The target is a bacterial VapC family toxin from a type II toxin-antitoxin system: MIIFDTDIIIWILRGDSDIVSKAKLISVETHGKIYITPIQVAEIYSGMMNNEAKKTKELIESFYFLDINKPIGELAGEYMHKYRKSHNIELADAIIGAAAKIYSFKLFTLNTKHYPMLHKEDILIKLKH

The starting binder is a nanobody of 118 residues: QVQLVEYGGGSVQAGGYLRLSCVASGSISSIYAVGWYRQAPGKERELVASIIDSGYISYADSVKGRFTISRDNAKNTVYLQMNSLKPEDTAVYYCAADTRRRLRPDYWGQGTQVTVSS

Here is the predicted structure of the unmutated complex.
């Protein structure tokens, strides 16, 4: 199972064909089991213009959703305490990383430096060419 | 606040080359991505190329293999090397910056004209 980070969703919506192709390959490999949390939804909608709403909503609704619960919040707080100064992570990154850790999901992201709490094998950057 | 100024536009023959530069000033601490968009008359702005803070580079399919984006952090400058230019590349080229992970850039330059004659 895989969580898509916000930057992956952004570059799909911007039409980056390499990211779109990797996302389609991941969808086949996971039998469509690609997940996001309310964090990605909030980040995407906060910067969206009205003329983008239809295709943005269609993409967002194509994912499975992971709820943010108290255990995820507690673990994200621990990650902020441990990594905020050393890696300059933000609360959004910590929550997504905590969700990935608690559910034992891999994370697809272009921004690996913000996820020091995850092992390298649990971060999917991209498939090779 | 980020300010962006484009340089290097002009007129060339098809098959020629140009190099655009975008000099950034102001607060650079929150820049997520810097890139190039273009707008031909009567058309919407479209992404040409962008580079994000992790080093990932995105190109429009229409320019892959012909255009190269690069960044010089010491000079706060992003370059677009445009080779094998076609008349279809004629547009105003805009530098744009994303200070956060958002769908649309939040800072834009004034634009520079690129004209490619057949």
């Amino acid at each position: 199972m895989i969580i898509f980070d916000t930057d992956i969703i952004i570059w799909i919506l911007r039409g980056d064909s390499d990211i779109v192709s990797k996302a389609k390959l991941i969808s086949v490999e996971t039998h469509g089991k690609i997940y996001i949390t309310p964090i990605q939804v909030a980040e995407i909608y906060s910067g969206m213009m009205n003329n983008e709403a239809k295709k943005t909503k269609e993409l967002i609704e194509s994912f499975y959703f992971l709820d943010i619960n108290k255990p995820i919040g507690e673990l994200a707080g621990e990650y902020m305490h441990k990594y905020r100064k050393s890696h300059n992570i933000e609360l959004a990154d910590a929550i997504i990383g905590a969700a990935a850790k608690i559910y034992s999901f891999k994370l697809f992201t272009l921004n690996t430096k913000h996820y020091p709490m995850l092992h390298k094998e649990d971060i999917l950057i991209k498939l090779k060419h | 606040q980020v300010q962006l100024v484009e340089y290097g536009g002009g007129s060339v023959q098809a098959g020629g080359y140009l190099r655009l530069s975008c000099v950034a000033s102001g607060s650079i601490s929150s820049i997520y991505a810097v890139g190039w968009y273009r707008q031909a008359p009567g058309k919407e702005r479209e992404l040409v190329a962008s580079i994000i803070d992790s080093g990932y580079i995105s190109y429009a399919d229409s320019v892959k293999g012909r255009f190269t984006i690069s960044r010089d952090n010491a000079k706060n400058t992003v370059y677009l090397q445009m080779n094998s230019l076609k008349p279809e590349d004629t547009a105003v080229y805009y530098c744009a910056a994303d200070t956060r992970r958002r769908l649309r850039p939040d800072y834009w330059g004034q634009g520079t004209q690129v004209t490619v004659s057949s």

The site is mostly helical. It includes the target's hydrophobic W11, I19 and L110, the charged R14 and D16, an acidic cluster of D5, E43 and D93, and a stretch from G47 to E52. The nanobody meets it with its three binding loops (CDR1 to CDR3) and part of its framework. Numbering is sequential along each chain and follows no antibody scheme. All structures and binding effects here are computed, and none is measured.

Each mutant is made from the best design so far, called the reference, and compared with it.

## Mutant 1: R104N

Consider R104N in CDR3, where the arginine rests against the target's M49 and forms a salt bridge with its E52. Does the edit raise, lower or preserve binding?

It raises predicted binding, and R104N enters the reference. The asparagine still touches M49 and hydrogen-bonds to both E52 and the backbone of target G47. Elsewhere, binder L47 gains contact with target R14, while binder D53 loses its salt bridge to target K113. A short amide may fit this stretch better than a long, flexible arginine.

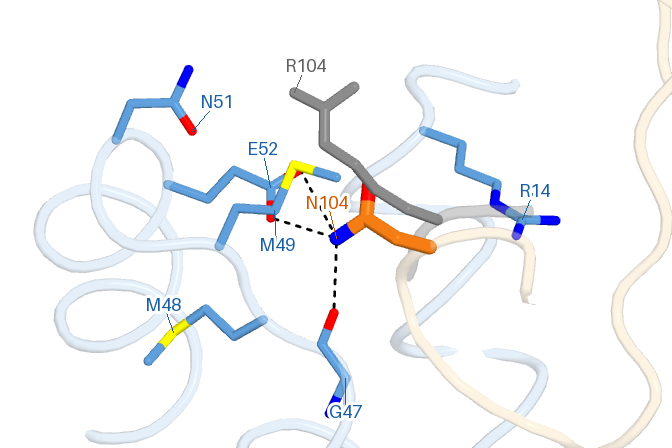
R104N near target R14, G47, M49 and E52, with the old side chain in gray, the new one in orange and target residues in blue. Here and below, any dashes link polar atoms that lie close in one sampled model; the discussion ignores those that don't recur across predictions.

## Mutant 2: Y32Q/N104F

Y32 in CDR1 only grazes the target's D7 and W11, while N104 engages its G47, M49 and E52. Does Y32Q/N104F bind better or worse than the reference?

Far worse, by prediction, and the reference stands. The mutant cannot be placed reliably on the target. Phenylalanine cannot make asparagine's side-chain hydrogen bonds, a plausible cost, but the effects of the two edits cannot be separated.

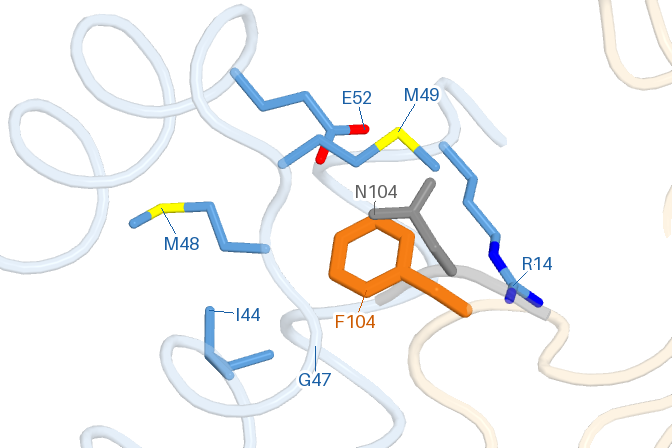
N104F laid onto the earlier design's pose, near target G47, M49 and E52.

## Mutant 3: S30R

S30 in CDR1 has no lasting contact with the target. Would you expect S30R to loosen the binder's hold?

Yes, the modelled hold loosens greatly, and the reference is unchanged. No dependable bound arrangement emerges, and since the serine has no steady contact to lose, the contacts do not explain the result.

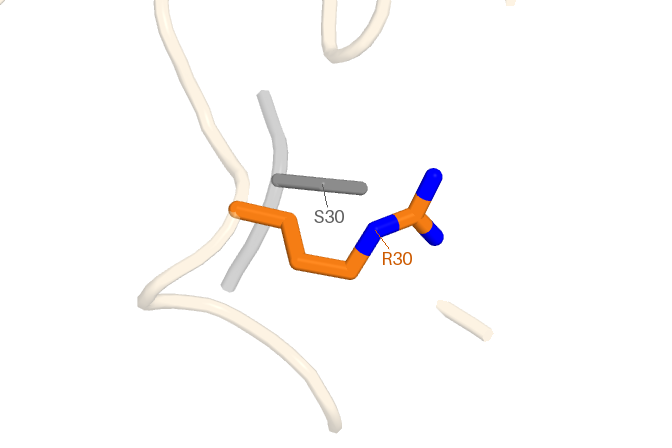
S30R, with no target residue near enough to be drawn.

## Mutant 4: A33E

A33, also in CDR1, likewise lacks a steady partner on the target. Should A33E be considered a gain-of-binding edit?

Yes, it gains predicted binding and joins R104N in the reference. The glutamate forms a salt bridge with target R14, while binder D98 loses its own bridge to that arginine. Binder N104 adds a backbone-to-backbone hydrogen bond with target G47, and binder I52 and D61 let go of target W11 and S17, respectively. Position 33 may be the better place from which to offer R14 a negative charge.

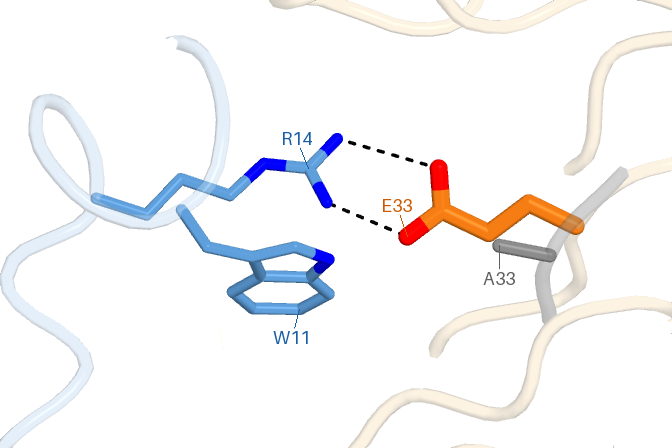
A33E beside target W11 and R14.

## Mutant 5: S58D

S58 in CDR2 lies against the target's W11 and hydrogen-bonds to its D16. Would S58D tighten or loosen the grip?

It loosens the predicted grip sharply and is dropped. There is no trustworthy pose to inspect, but an aspartate here would probably repel D16, and it lacks the hydroxyl that lets serine donate a hydrogen bond.

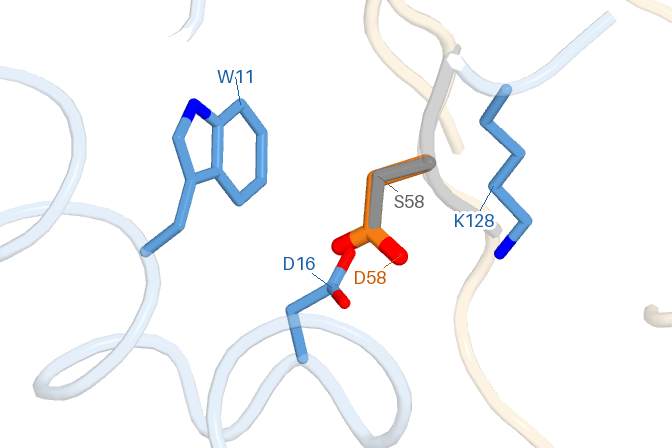
S58D with target W11, D16 and K128.

## Mutant 6: R102D

R102 in CDR3 touches target G47, hydrogen-bonds to the backbone of target S46, and bonds through its own backbone to target R14. Does R102D raise, lower or preserve binding?

It lowers computed binding greatly, so R102 stays. The mutant finds no convincing placement. Aspartate is probably too short to reproduce the arginine's contacts, and it may be repelled by the target's nearby E43.

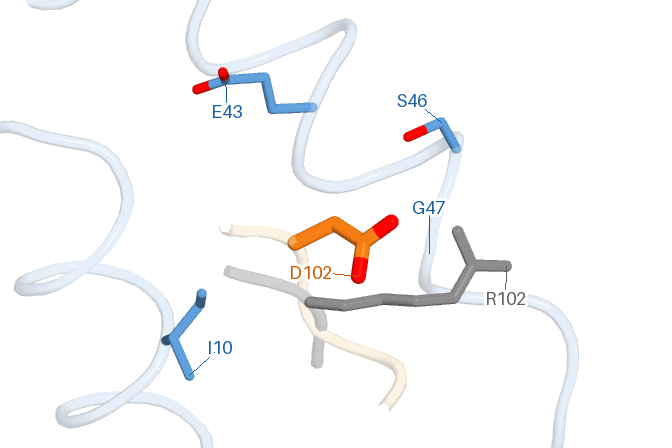
R102D with target I10, E43, S46 and G47.

## Mutant 7: Y56M

Y56 in CDR2 sits against the target's D16, I19 and L110, and also hydrogen-bonds to D16. Does Y56M leave binding better or worse?

Much worse in the prediction, and the edit is discarded. Methionine keeps L110 and reaches target K128, but gives up D16 and I19. Hydrogen bonds from binder S54 to the target's L110 backbone and from binder K64 to target S17 also disappear. A flexible chain may be a poor substitute for a flat ring here.

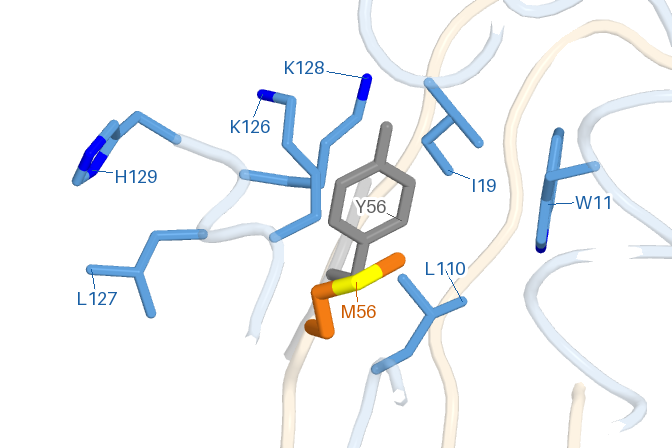
Y56M among target W11, I19, L110 and K128.

## Mutant 8: Y56I

Y56I replaces the same tyrosine, the partner of target D16, I19 and L110, with a branched hydrophobic residue. Would you expect it to loosen the hold?

Yes, the predicted hold is far looser, and the reference keeps Y56. Isoleucine touches target W11 and L110 but, like methionine, misses D16 and I19. Hydrophobicity alone seems insufficient.

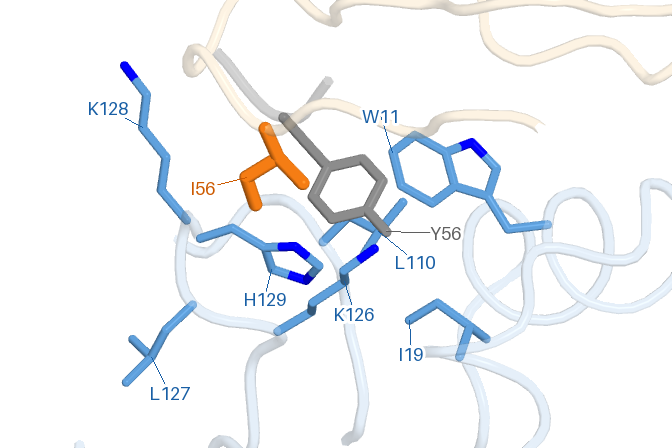
Y56I among target W11, I19 and L110.

## Mutant 9: E33L/R101T

Binder E33 pairs with target R14, while R101 in CDR3 forms salt bridges with the target's D5, E43 and D93 and leans on its T6. Should E33L/R101T count as a gain-of-binding mutant?

No, it suffers a large predicted loss, has no reliable pose and is set aside. Both edits remove a charge that complements the target, so either or both could be responsible.

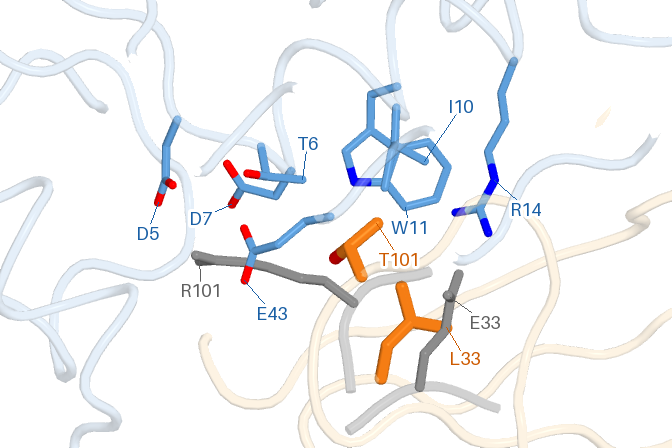
E33L/R101T with target D5, T6, W11, R14 and E43.

## Mutant 10: S54I/R101Y

S54 in CDR2 hydrogen-bonds to the backbone of target L110, and binder R101 engages the acidic cluster. Would S54I/R101Y tighten or loosen the grip?

The modelled grip loosens severely, with no credible bound structure, and neither edit is kept. Isoleucine lacks serine's hydroxyl, and tyrosine cannot form arginine's salt bridges. Losing R101 is a suspect shared with the previous mutant, though neither isolates it.

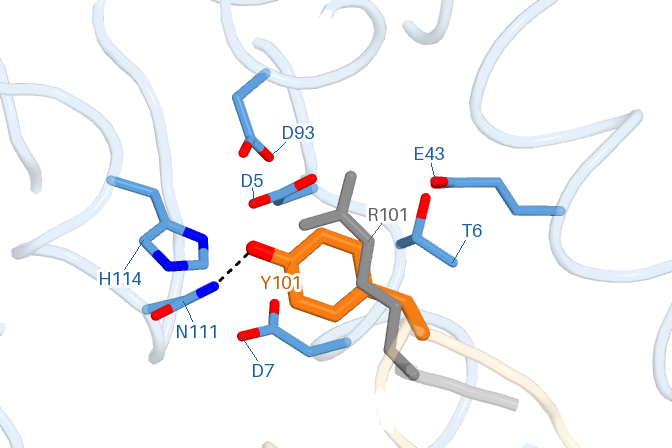
R101Y with target D5, T6, E43 and D93.

## Mutant 11: Y32R

Consider Y32R, which replaces a tyrosine that now just brushes the target's D7 and N111. Does it raise, lower or preserve binding?

It lowers predicted binding steeply, so Y32 remains. Yet the arginine forms salt bridges with target E90 and D93 and touches target H114, while binder D53 and R101 gain hydrogen bonds to target K113 and Y115, respectively. Binder R102 loses its backbone bond to target R14. These contacts do not readily explain so large a drop, although R32 might compete with R101 for D93.

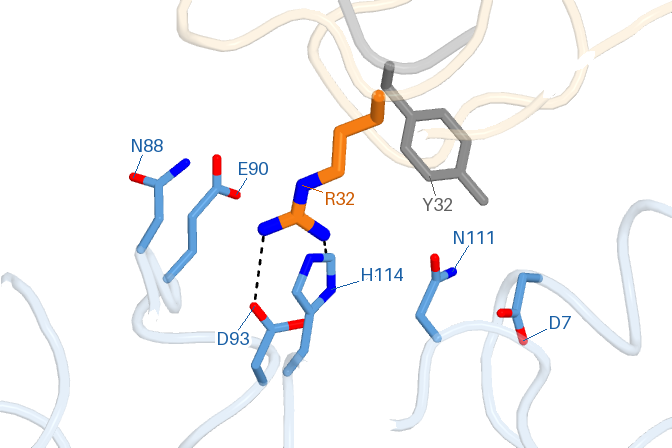
Y32R with target D7, E90, D93, N111 and H114.

## Mutant 12: Y56G

Y56G removes the side chain that meets target D16, I19 and L110. Is binding better or worse than in the reference?

It is computed to be far worse, and the edit is left behind. Glycine makes no steady contact. Binder D53, D61 and K64 pick up polar contacts with target K113, S17 and D18, respectively, but these apparently cannot make up for the missing ring.

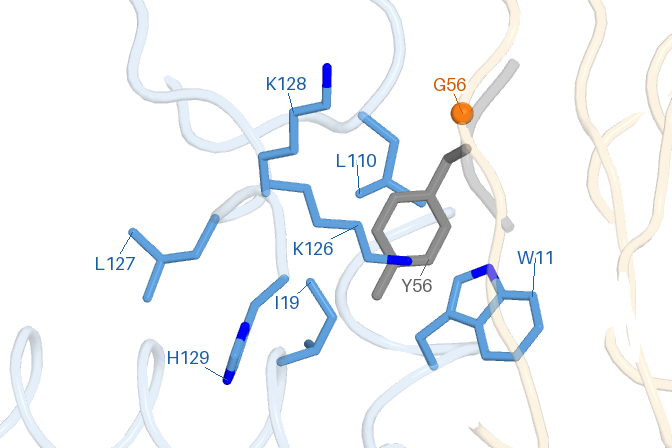
Y56G among target W11, I19 and L110.

## Mutant 13: E33W

Binder E33 forms a salt bridge with target R14. Would you expect E33W to loosen the hold?

Yes, the predicted hold weakens greatly, and E33 is retained. Tryptophan lies against R14 but cannot pair with its charge. Since glutamate also outperforms alanine, charge probably matters more here than bulk.

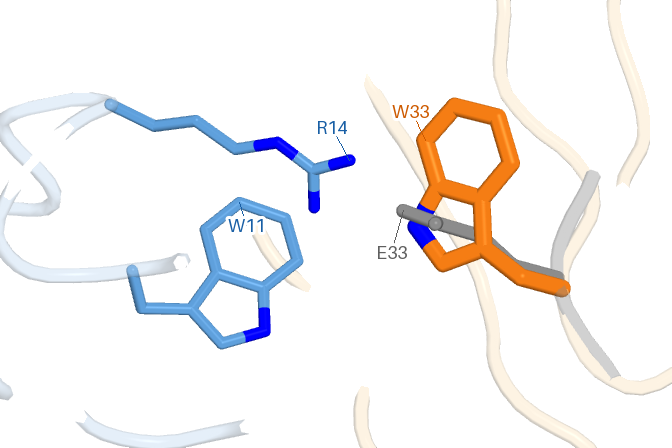
E33W beside target W11 and R14.

## Mutant 14: S30R/Y56F

Binder S30 has no steady partner, while Y56 contacts target D16, I19 and L110, with a hydrogen bond to D16. Should S30R/Y56F be considered a gain-of-binding mutant?

Yes, it gains predicted binding and becomes the reference. R30 forms a salt bridge with target E90. F56 gives up D16 but nestles against target W11, I19 and L110, and binder S54 gains contact with target N111.

Unlike methionine, isoleucine and glycine, phenylalanine preserves the ring and the I19 contact, which suggests that these matter more than the hydroxyl. Still, neither edit can take the credit. Y56F is untested alone, and S30R alone fares far worse in an earlier reference lacking A33E, so its effect may depend on the other edits present.

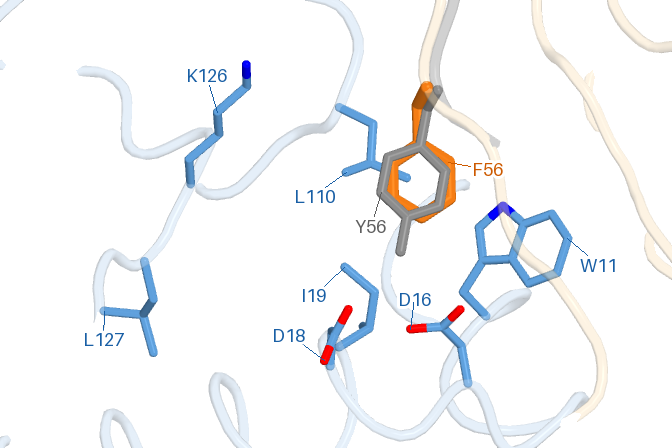
Y56F among target W11, D16, I19 and L110.

## Mutant 15: S50V

S50 in CDR2 rests against target W11. Would S50V tighten or loosen the grip?

It loosens the computed grip greatly, and S50 stays. Valine still touches W11. Binder D53 loses a hydrogen bond to target N111, and binder L103 trades target I10 for E52. These shifts give no clear explanation, though a branched side chain may crowd W11.

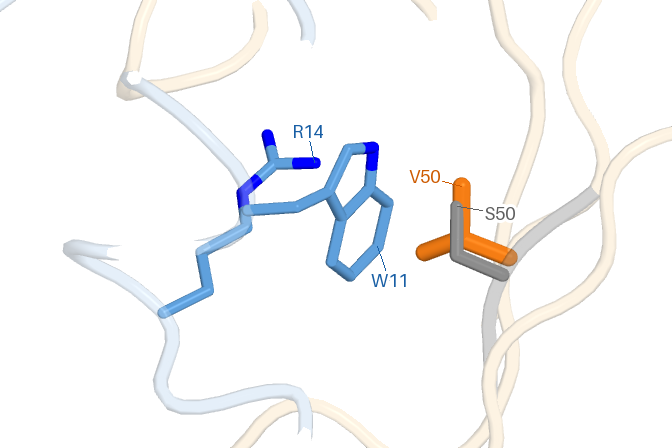
S50V beside target W11 and R14.

## What the target asks of a binder

The best design carries S30R/A33E/Y56F/N104 in place of the starting residues, that is, R104N and A33E followed by S30R/Y56F. Its interface is modelled with confidence, and it is predicted to bind far better than the start.

Its sequence is: QVQLVEYGGGSVQAGGYLRLSCVASGSISRIYEVGWYRQAPGKERELVASIIDSGFISYADSVKGRFTISRDNAKNTVYLQMNSLKPEDTAVYYCAADTRRRLNPDYWGQGTQVTVSS

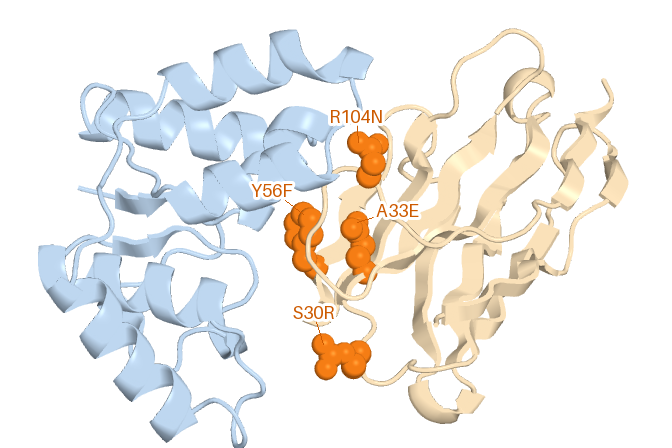
The whole final complex, with the target in pale blue, the binder in pale orange and side chains that differ from the start as orange spheres.

The predictions favor matched charges: an acidic residue at binder position 33 for target R14, and probably arginine at 101 for target D5, E43 and D93. Arginine at 30 can reach target E90, but is favored only in the design that also has E33 and F56. Along the target's S46 to E52, they favor arginine at binder position 102 and a short amide at 104, with the unedited L103 supplying hydrophobic contact between them. Around target W11, D16, I19 and L110, they favor an aromatic ring at binder position 56 and small serines at 50 and 58.

They argue against aspartate at 58 or 102, nonaromatic residues at 56, valine at 50 and uncharged bulk at 33. They also disfavor arginine at 32, despite the salt bridges it adds.